The surface this nanobody covers on a Corynebacterium HAD family hydrolase is mostly helical, with leucines and arginines side by side, and it extends onto a neighboring strand and loops.

Target sequence: MPEERAMELFQVYLKHYADSWRAYPDAVDALRRALATSATVGIFTNGAQDLQKDKLVRTGLWDDRLVMFATAQLGAAKPQPASYAAVLERLALPAESVLVIGDSLRNDVLGSRAAGMHAIHLDRTGAGEVASLREIEFA

Starting nanobody: QLQLVESGGGLVQAGGSLRLSCTASGSNYNMGWFRQGPGKEREFVAYIIARGGSTYYADSVKGRFTISRDNAKNTLYLQMNSLKSEDTAVYYCAAFDRAIPGGFVWGKGTRVTVSS

Residues are numbered sequentially along each chain, not by an antibody scheme. All structures and outcomes here are computed, not measured.

In the starting design, the binder's framework residues Phe34, Phe44, Tyr47 and Tyr56 cover a hydrophobic patch formed by the target's Leu105, Leu110 and Ala114. The binder's third variable loop, CDR3, meets target Arg113, His118, Ala119 and Glu129. Each design below is built from and compared with the current lead, initially this starting sequence.

What does Phe104Met do near the end of CDR3?

Prediction: Predicted affinity is higher, and this design becomes the current lead. Both the old ring and the new methionine rest against target Arg113. The partner is unchanged, so the gain may come from a flexible side chain fitting the arginine more comfortably.

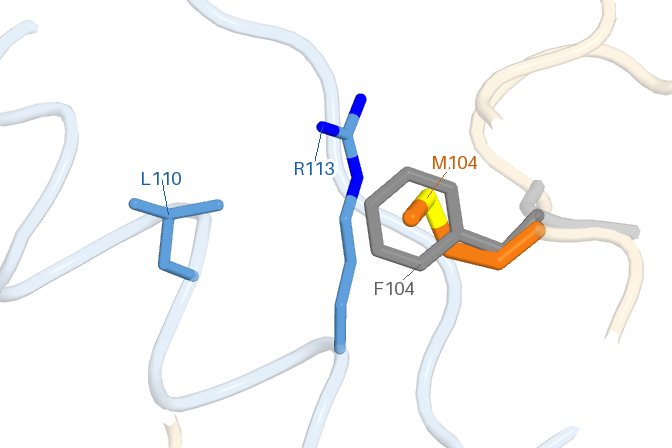
Phe104Met beside target Leu110 and Arg113, with the old side chain gray, the new one orange and target residues blue. These views use one predicted model apiece and draw its polar contacts as dashes; the description keeps to bonds found in a majority of the models.

With Met104 carried forward, how does Tyr56Trp fare?

Prediction: It ranks far worse than the current lead. The binder's Tyr56 lies against target Leu105, while the tryptophan design yields no reliable binding arrangement. The double ring may be too bulky for this part of the helical patch.

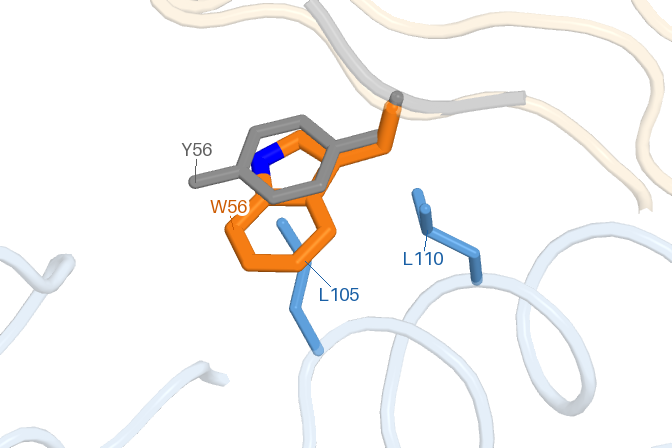
Tyr56Trp with target Leu105 and Leu110.

What happens with Met104Trp?

Prediction: The design scores far below the current lead. Methionine sits against target Arg113, but with tryptophan the nanobody cannot be placed with confidence. A large, rigid ring plausibly lacks room where the slimmer chain fits.

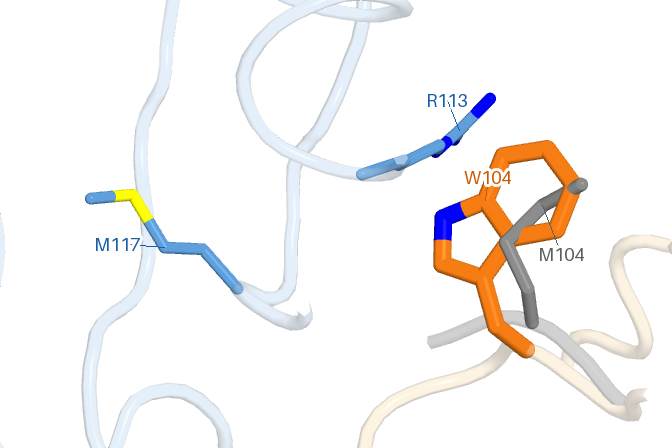
Met104Trp laid onto the earlier design's pose, near target Arg113 and Met117.

How does the CDR3 mutation Arg98Tyr compare?

Prediction: Predicted affinity is far lower. The binder's Arg98 has no lasting contact with the target, yet replacing it with tyrosine leaves the complex uncertain. The contacts do not explain this result.

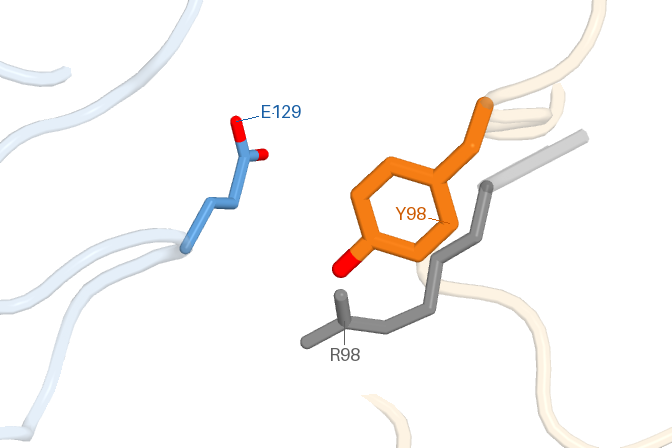
Arg98Tyr overlaid on the earlier design's pose, with target Glu129.

What if Gly103Tyr adds a side chain to CDR3?

Prediction: It ranks worse than the current lead. Glycine and tyrosine alike only graze target His118, but the surrounding hydrogen bonds shift. The binder loses the bond from its Pro101 backbone to His118 and the backbone pairing of its Gly102 with target Ala119. Instead, the Gly102 backbone bonds to His118, and binder Arg98 bonds to the backbone of target Glu129. This looks like a less favorable seating of the loop along the strand.

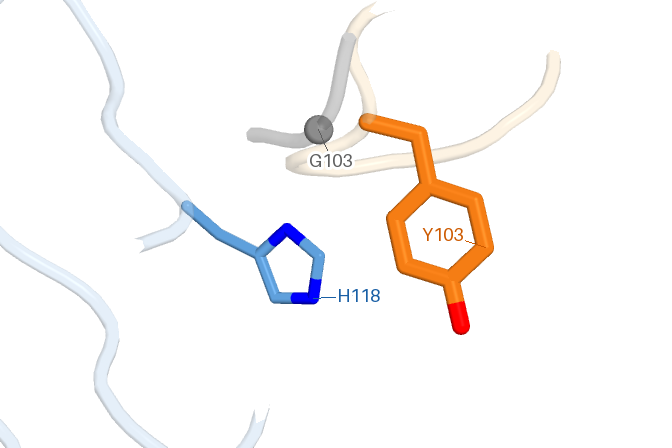
Gly103Tyr next to target His118.

Does Arg98Lys change the ranking?

Prediction: It scores about level with the current lead, which keeps its arginine. Neither side chain holds a steady contact with the target. Given the tyrosine result, a flexible, positively charged residue may suit the loop itself.

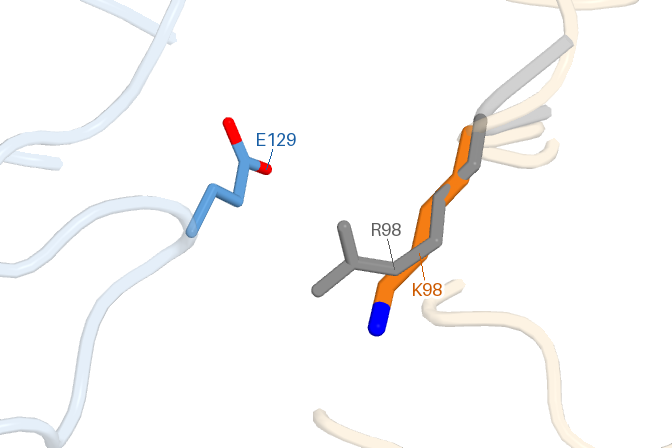
Arg98Lys shown with target Glu129.

How does the loop respond to Gly103Pro?

Prediction: This design ranks far worse. Glycine only brushes target His118, and with proline no dependable complex emerges. Proline restricts the backbone and removes its amide hydrogen, so both mutations tried here suggest that the loop relies on glycine's small size or freedom to bend.

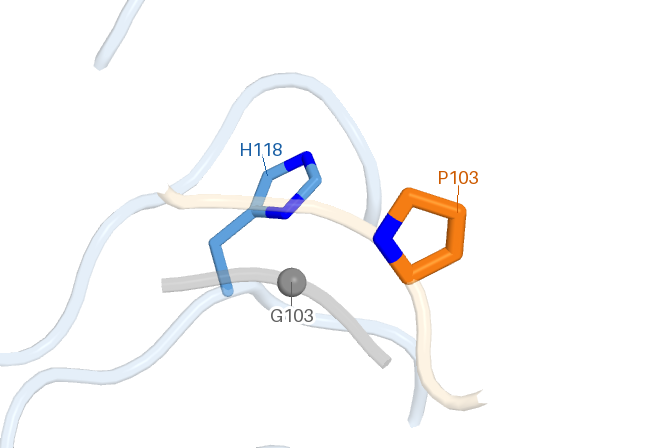
Gly103Pro beside target His118.

Where does Met104Tyr land?

Prediction: It scores far below the current lead. Methionine's contact with target Arg113 gives way to an uncertain placement of the whole binder. Phenylalanine was accommodated here, though less well than methionine, so the larger tyrosine and tryptophan may exceed the space available.

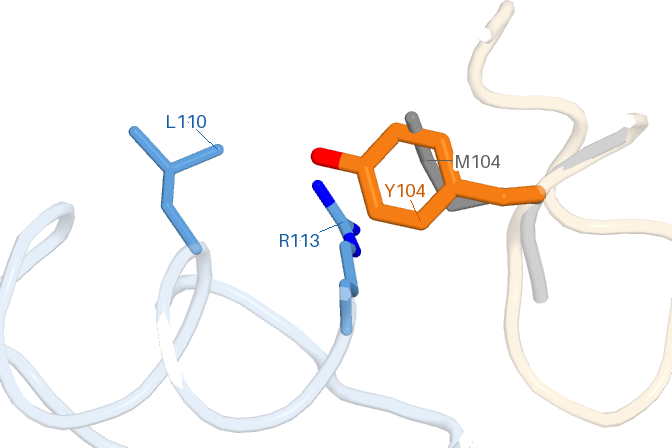
Met104Tyr laid onto the earlier design's pose, with target Leu110 and Arg113.

What is the effect of Tyr56Asn?

Prediction: Predicted affinity is much lower. Tyrosine covers target Leu105, whereas the asparagine design has no trustworthy bound structure. A short, polar amide is probably a poor partner for a leucine.

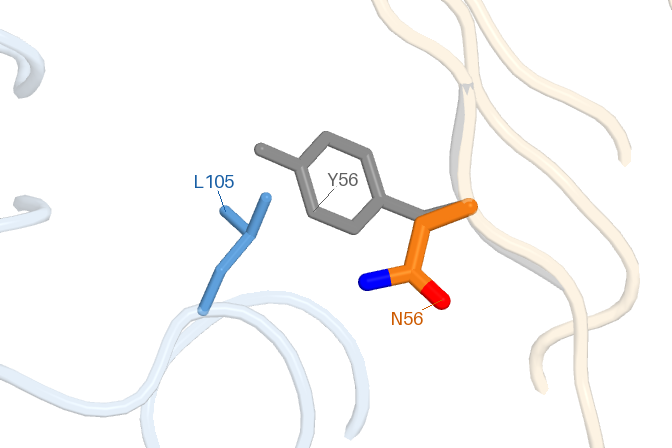
Tyr56Asn superimposed on the earlier design's pose, near target Leu105.

What about Asn30Arg, in the binder's first variable loop?

Prediction: It ranks far worse than the current lead. Asn30 makes only glancing contact with target Glu129. Arginine could in principle form a salt bridge with that glutamate, but no convincing complex is predicted, perhaps because the longer side chain does not fit.

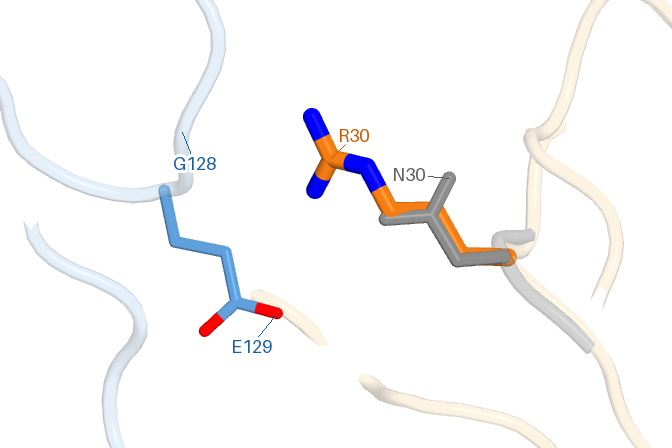
Asn30Arg laid onto the earlier design's pose, with target Gly128 and Glu129.

How does Tyr56Ile perform?

Prediction: It scores above the current lead and takes its place, so Ile56 joins Met104. Like tyrosine, isoleucine nestles against target Leu105. It offers a hydrophobic surface without tryptophan's bulk or asparagine's polarity, which may be why it suits the site.

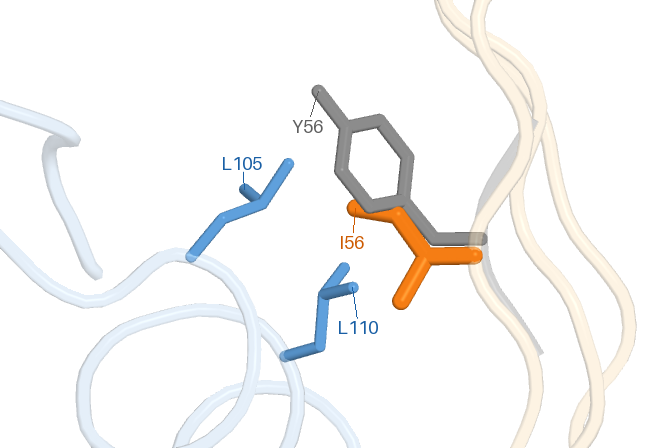
Tyr56Ile with target Leu105 and Leu110.

What follows from Asn30His?

Prediction: Predicted affinity is far lower than for the current lead. Asparagine just reaches target Glu129, and the histidine design cannot be positioned reliably. Histidine and arginine are both larger than asparagine, hinting at a space limit that the faint target contact does not reveal.

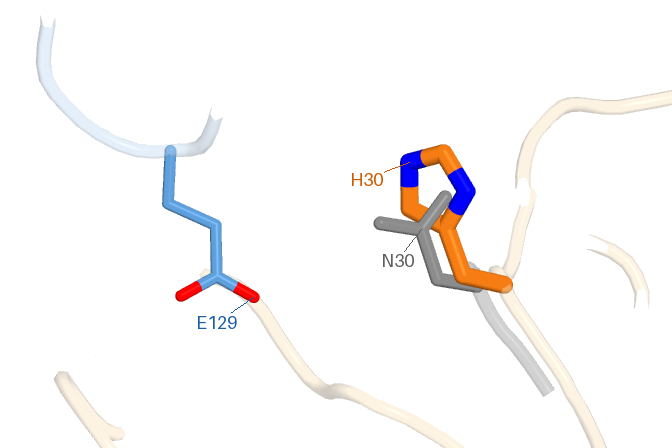
Asn30His near target Glu129.

What does Phe96His do at the start of CDR3?

Prediction: It ranks better and becomes the current lead, retaining Ile56 and Met104. Histidine lies against target Arg113 and Glu129, as phenylalanine did, and the backbone of binder Gly102 gains a hydrogen bond to Arg113. A smaller, polar ring may suit these charged neighbors and help the loop settle.

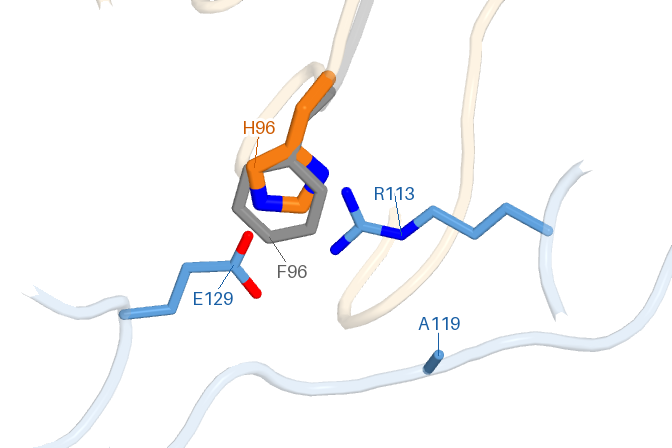
Phe96His among target Arg113, Ala119 and Glu129.

With His96 in place, what happens when Ile56Tyr restores the earlier residue?

Prediction: Predicted affinity is essentially unchanged, and the current lead keeps Ile56. Isoleucine here contacts target Leu105 and Arg106, while tyrosine meets only Leu105. Isoleucine's earlier advantage therefore seems to depend on the rest of the binder.

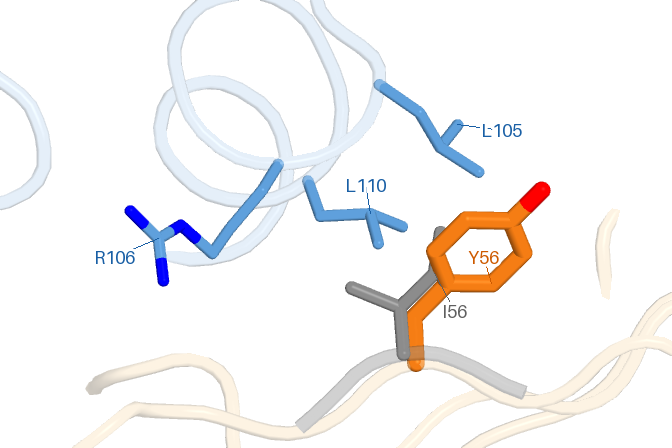
Ile56Tyr with target Leu105, Arg106 and Leu110.

How does the framework mutation Tyr47Pro fare?

Prediction: The design scores far below the current lead. The binder's Tyr47 spans target Leu105 and Leu110, and with proline the binding arrangement is unresolved. Proline removes the ring and may also distort the framework strand, and this design cannot separate those effects.

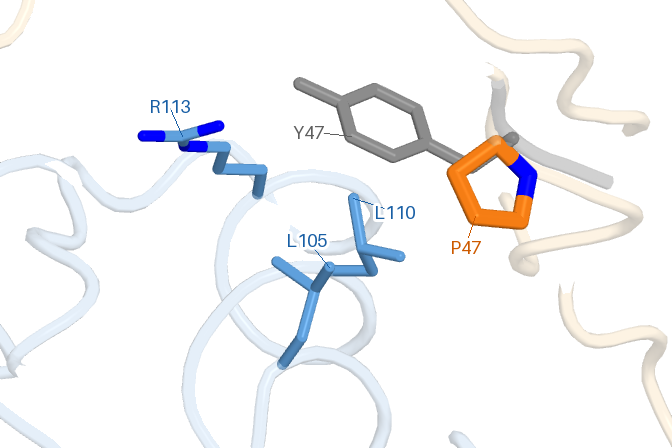
Tyr47Pro overlaid on the earlier design's pose, with target Leu105, Leu110 and Arg113.

What comes of Pro101Leu, in the middle of CDR3?

Prediction: It ranks far worse. Proline has only a light contact with target His118, yet the leucine design gives no reliable complex. That contact hardly explains the drop, so proline's rigidity may be helping to shape the loop.

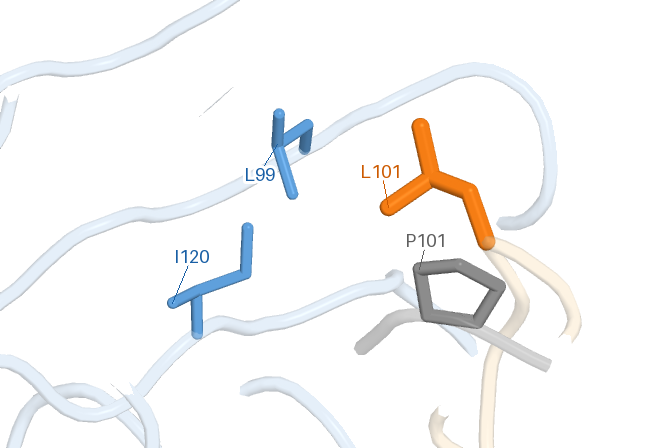
Pro101Leu shown with target Leu99 and Ile120.

How does Gly103Tyr behave alongside Ile56 and His96?

Prediction: Predicted affinity is far lower, and the current lead stands. Glycine skims target Arg113 and His118, while tyrosine skims only His118. Binder His96 gains a hydrogen bond to target Glu129, but the backbone of binder Gly102 loses its bond to Arg113. Again, a side chain at position 103 appears to disturb its neighbors.

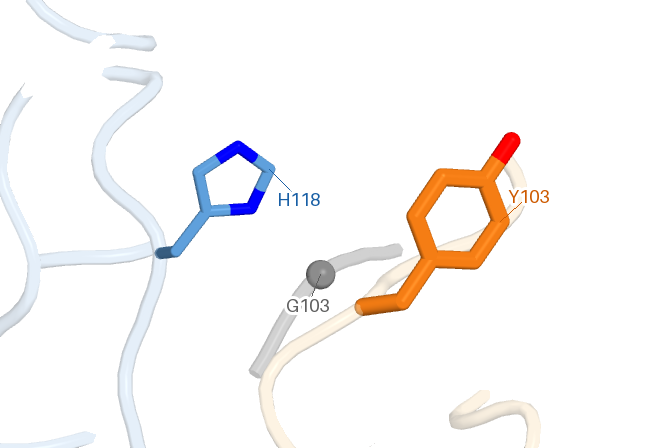
Gly103Tyr beside target His118.

The best design in the series carries Tyr56Ile/Phe96His/Phe104Met. It ranks far better than the start, and its interface is predicted with confidence.

Its sequence: QLQLVESGGGLVQAGGSLRLSCTASGSNYNMGWFRQGPGKEREFVAYIIARGGSTIYADSVKGRFTISRDNAKNTLYLQMNSLKSEDTAVYYCAAHDRAIPGGMVWGKGTRVTVSS

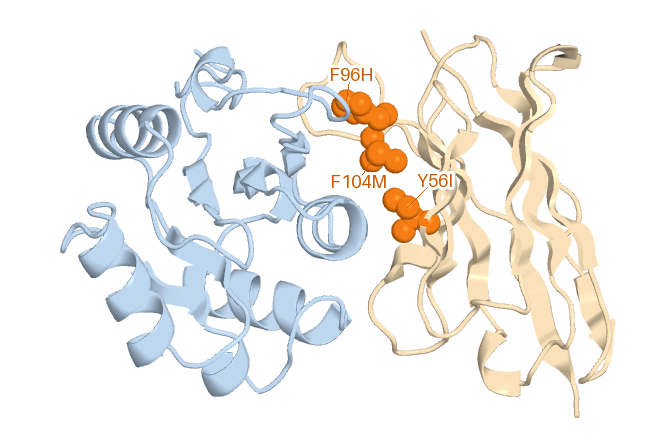
The final complex, with the target pale blue, the binder pale orange and the side chains changed by Tyr56Ile/Phe96His/Phe104Met as orange spheres.

So what does this target want from a binder? The predictions favor hydrophobic cover for its Leu105, Leu110 and Ala114, supplied by binder Phe34, Phe44, Tyr47 and either isoleucine or tyrosine at position 56. Around that patch, binder Asp59 forms a salt bridge with target Arg106, binder Arg42 hydrogen-bonds to the Ala114 backbone, and binder Glu41 rests on target Pro81 and Ala85. Of these binder positions, only 47 and 56 were varied, so the roles of the others come from the modelled structure alone.

Around target Arg113, the predictions favor a small polar ring at binder position 96 and a flexible methionine at 104, with binder Trp106 also lying against the arginine. They also favor keeping the binder's Pro101 and Gly103, which flank the Gly102 backbone that bonds to target Arg113 and Ala119.

The binder changes to avoid, by these predictions, are tyrosine or tryptophan at 104, tryptophan or asparagine at 56, and proline at 47. Positions with little target contact need care too: asparagine is favored over arginine or histidine at 30, and arginine or lysine over tyrosine at 98.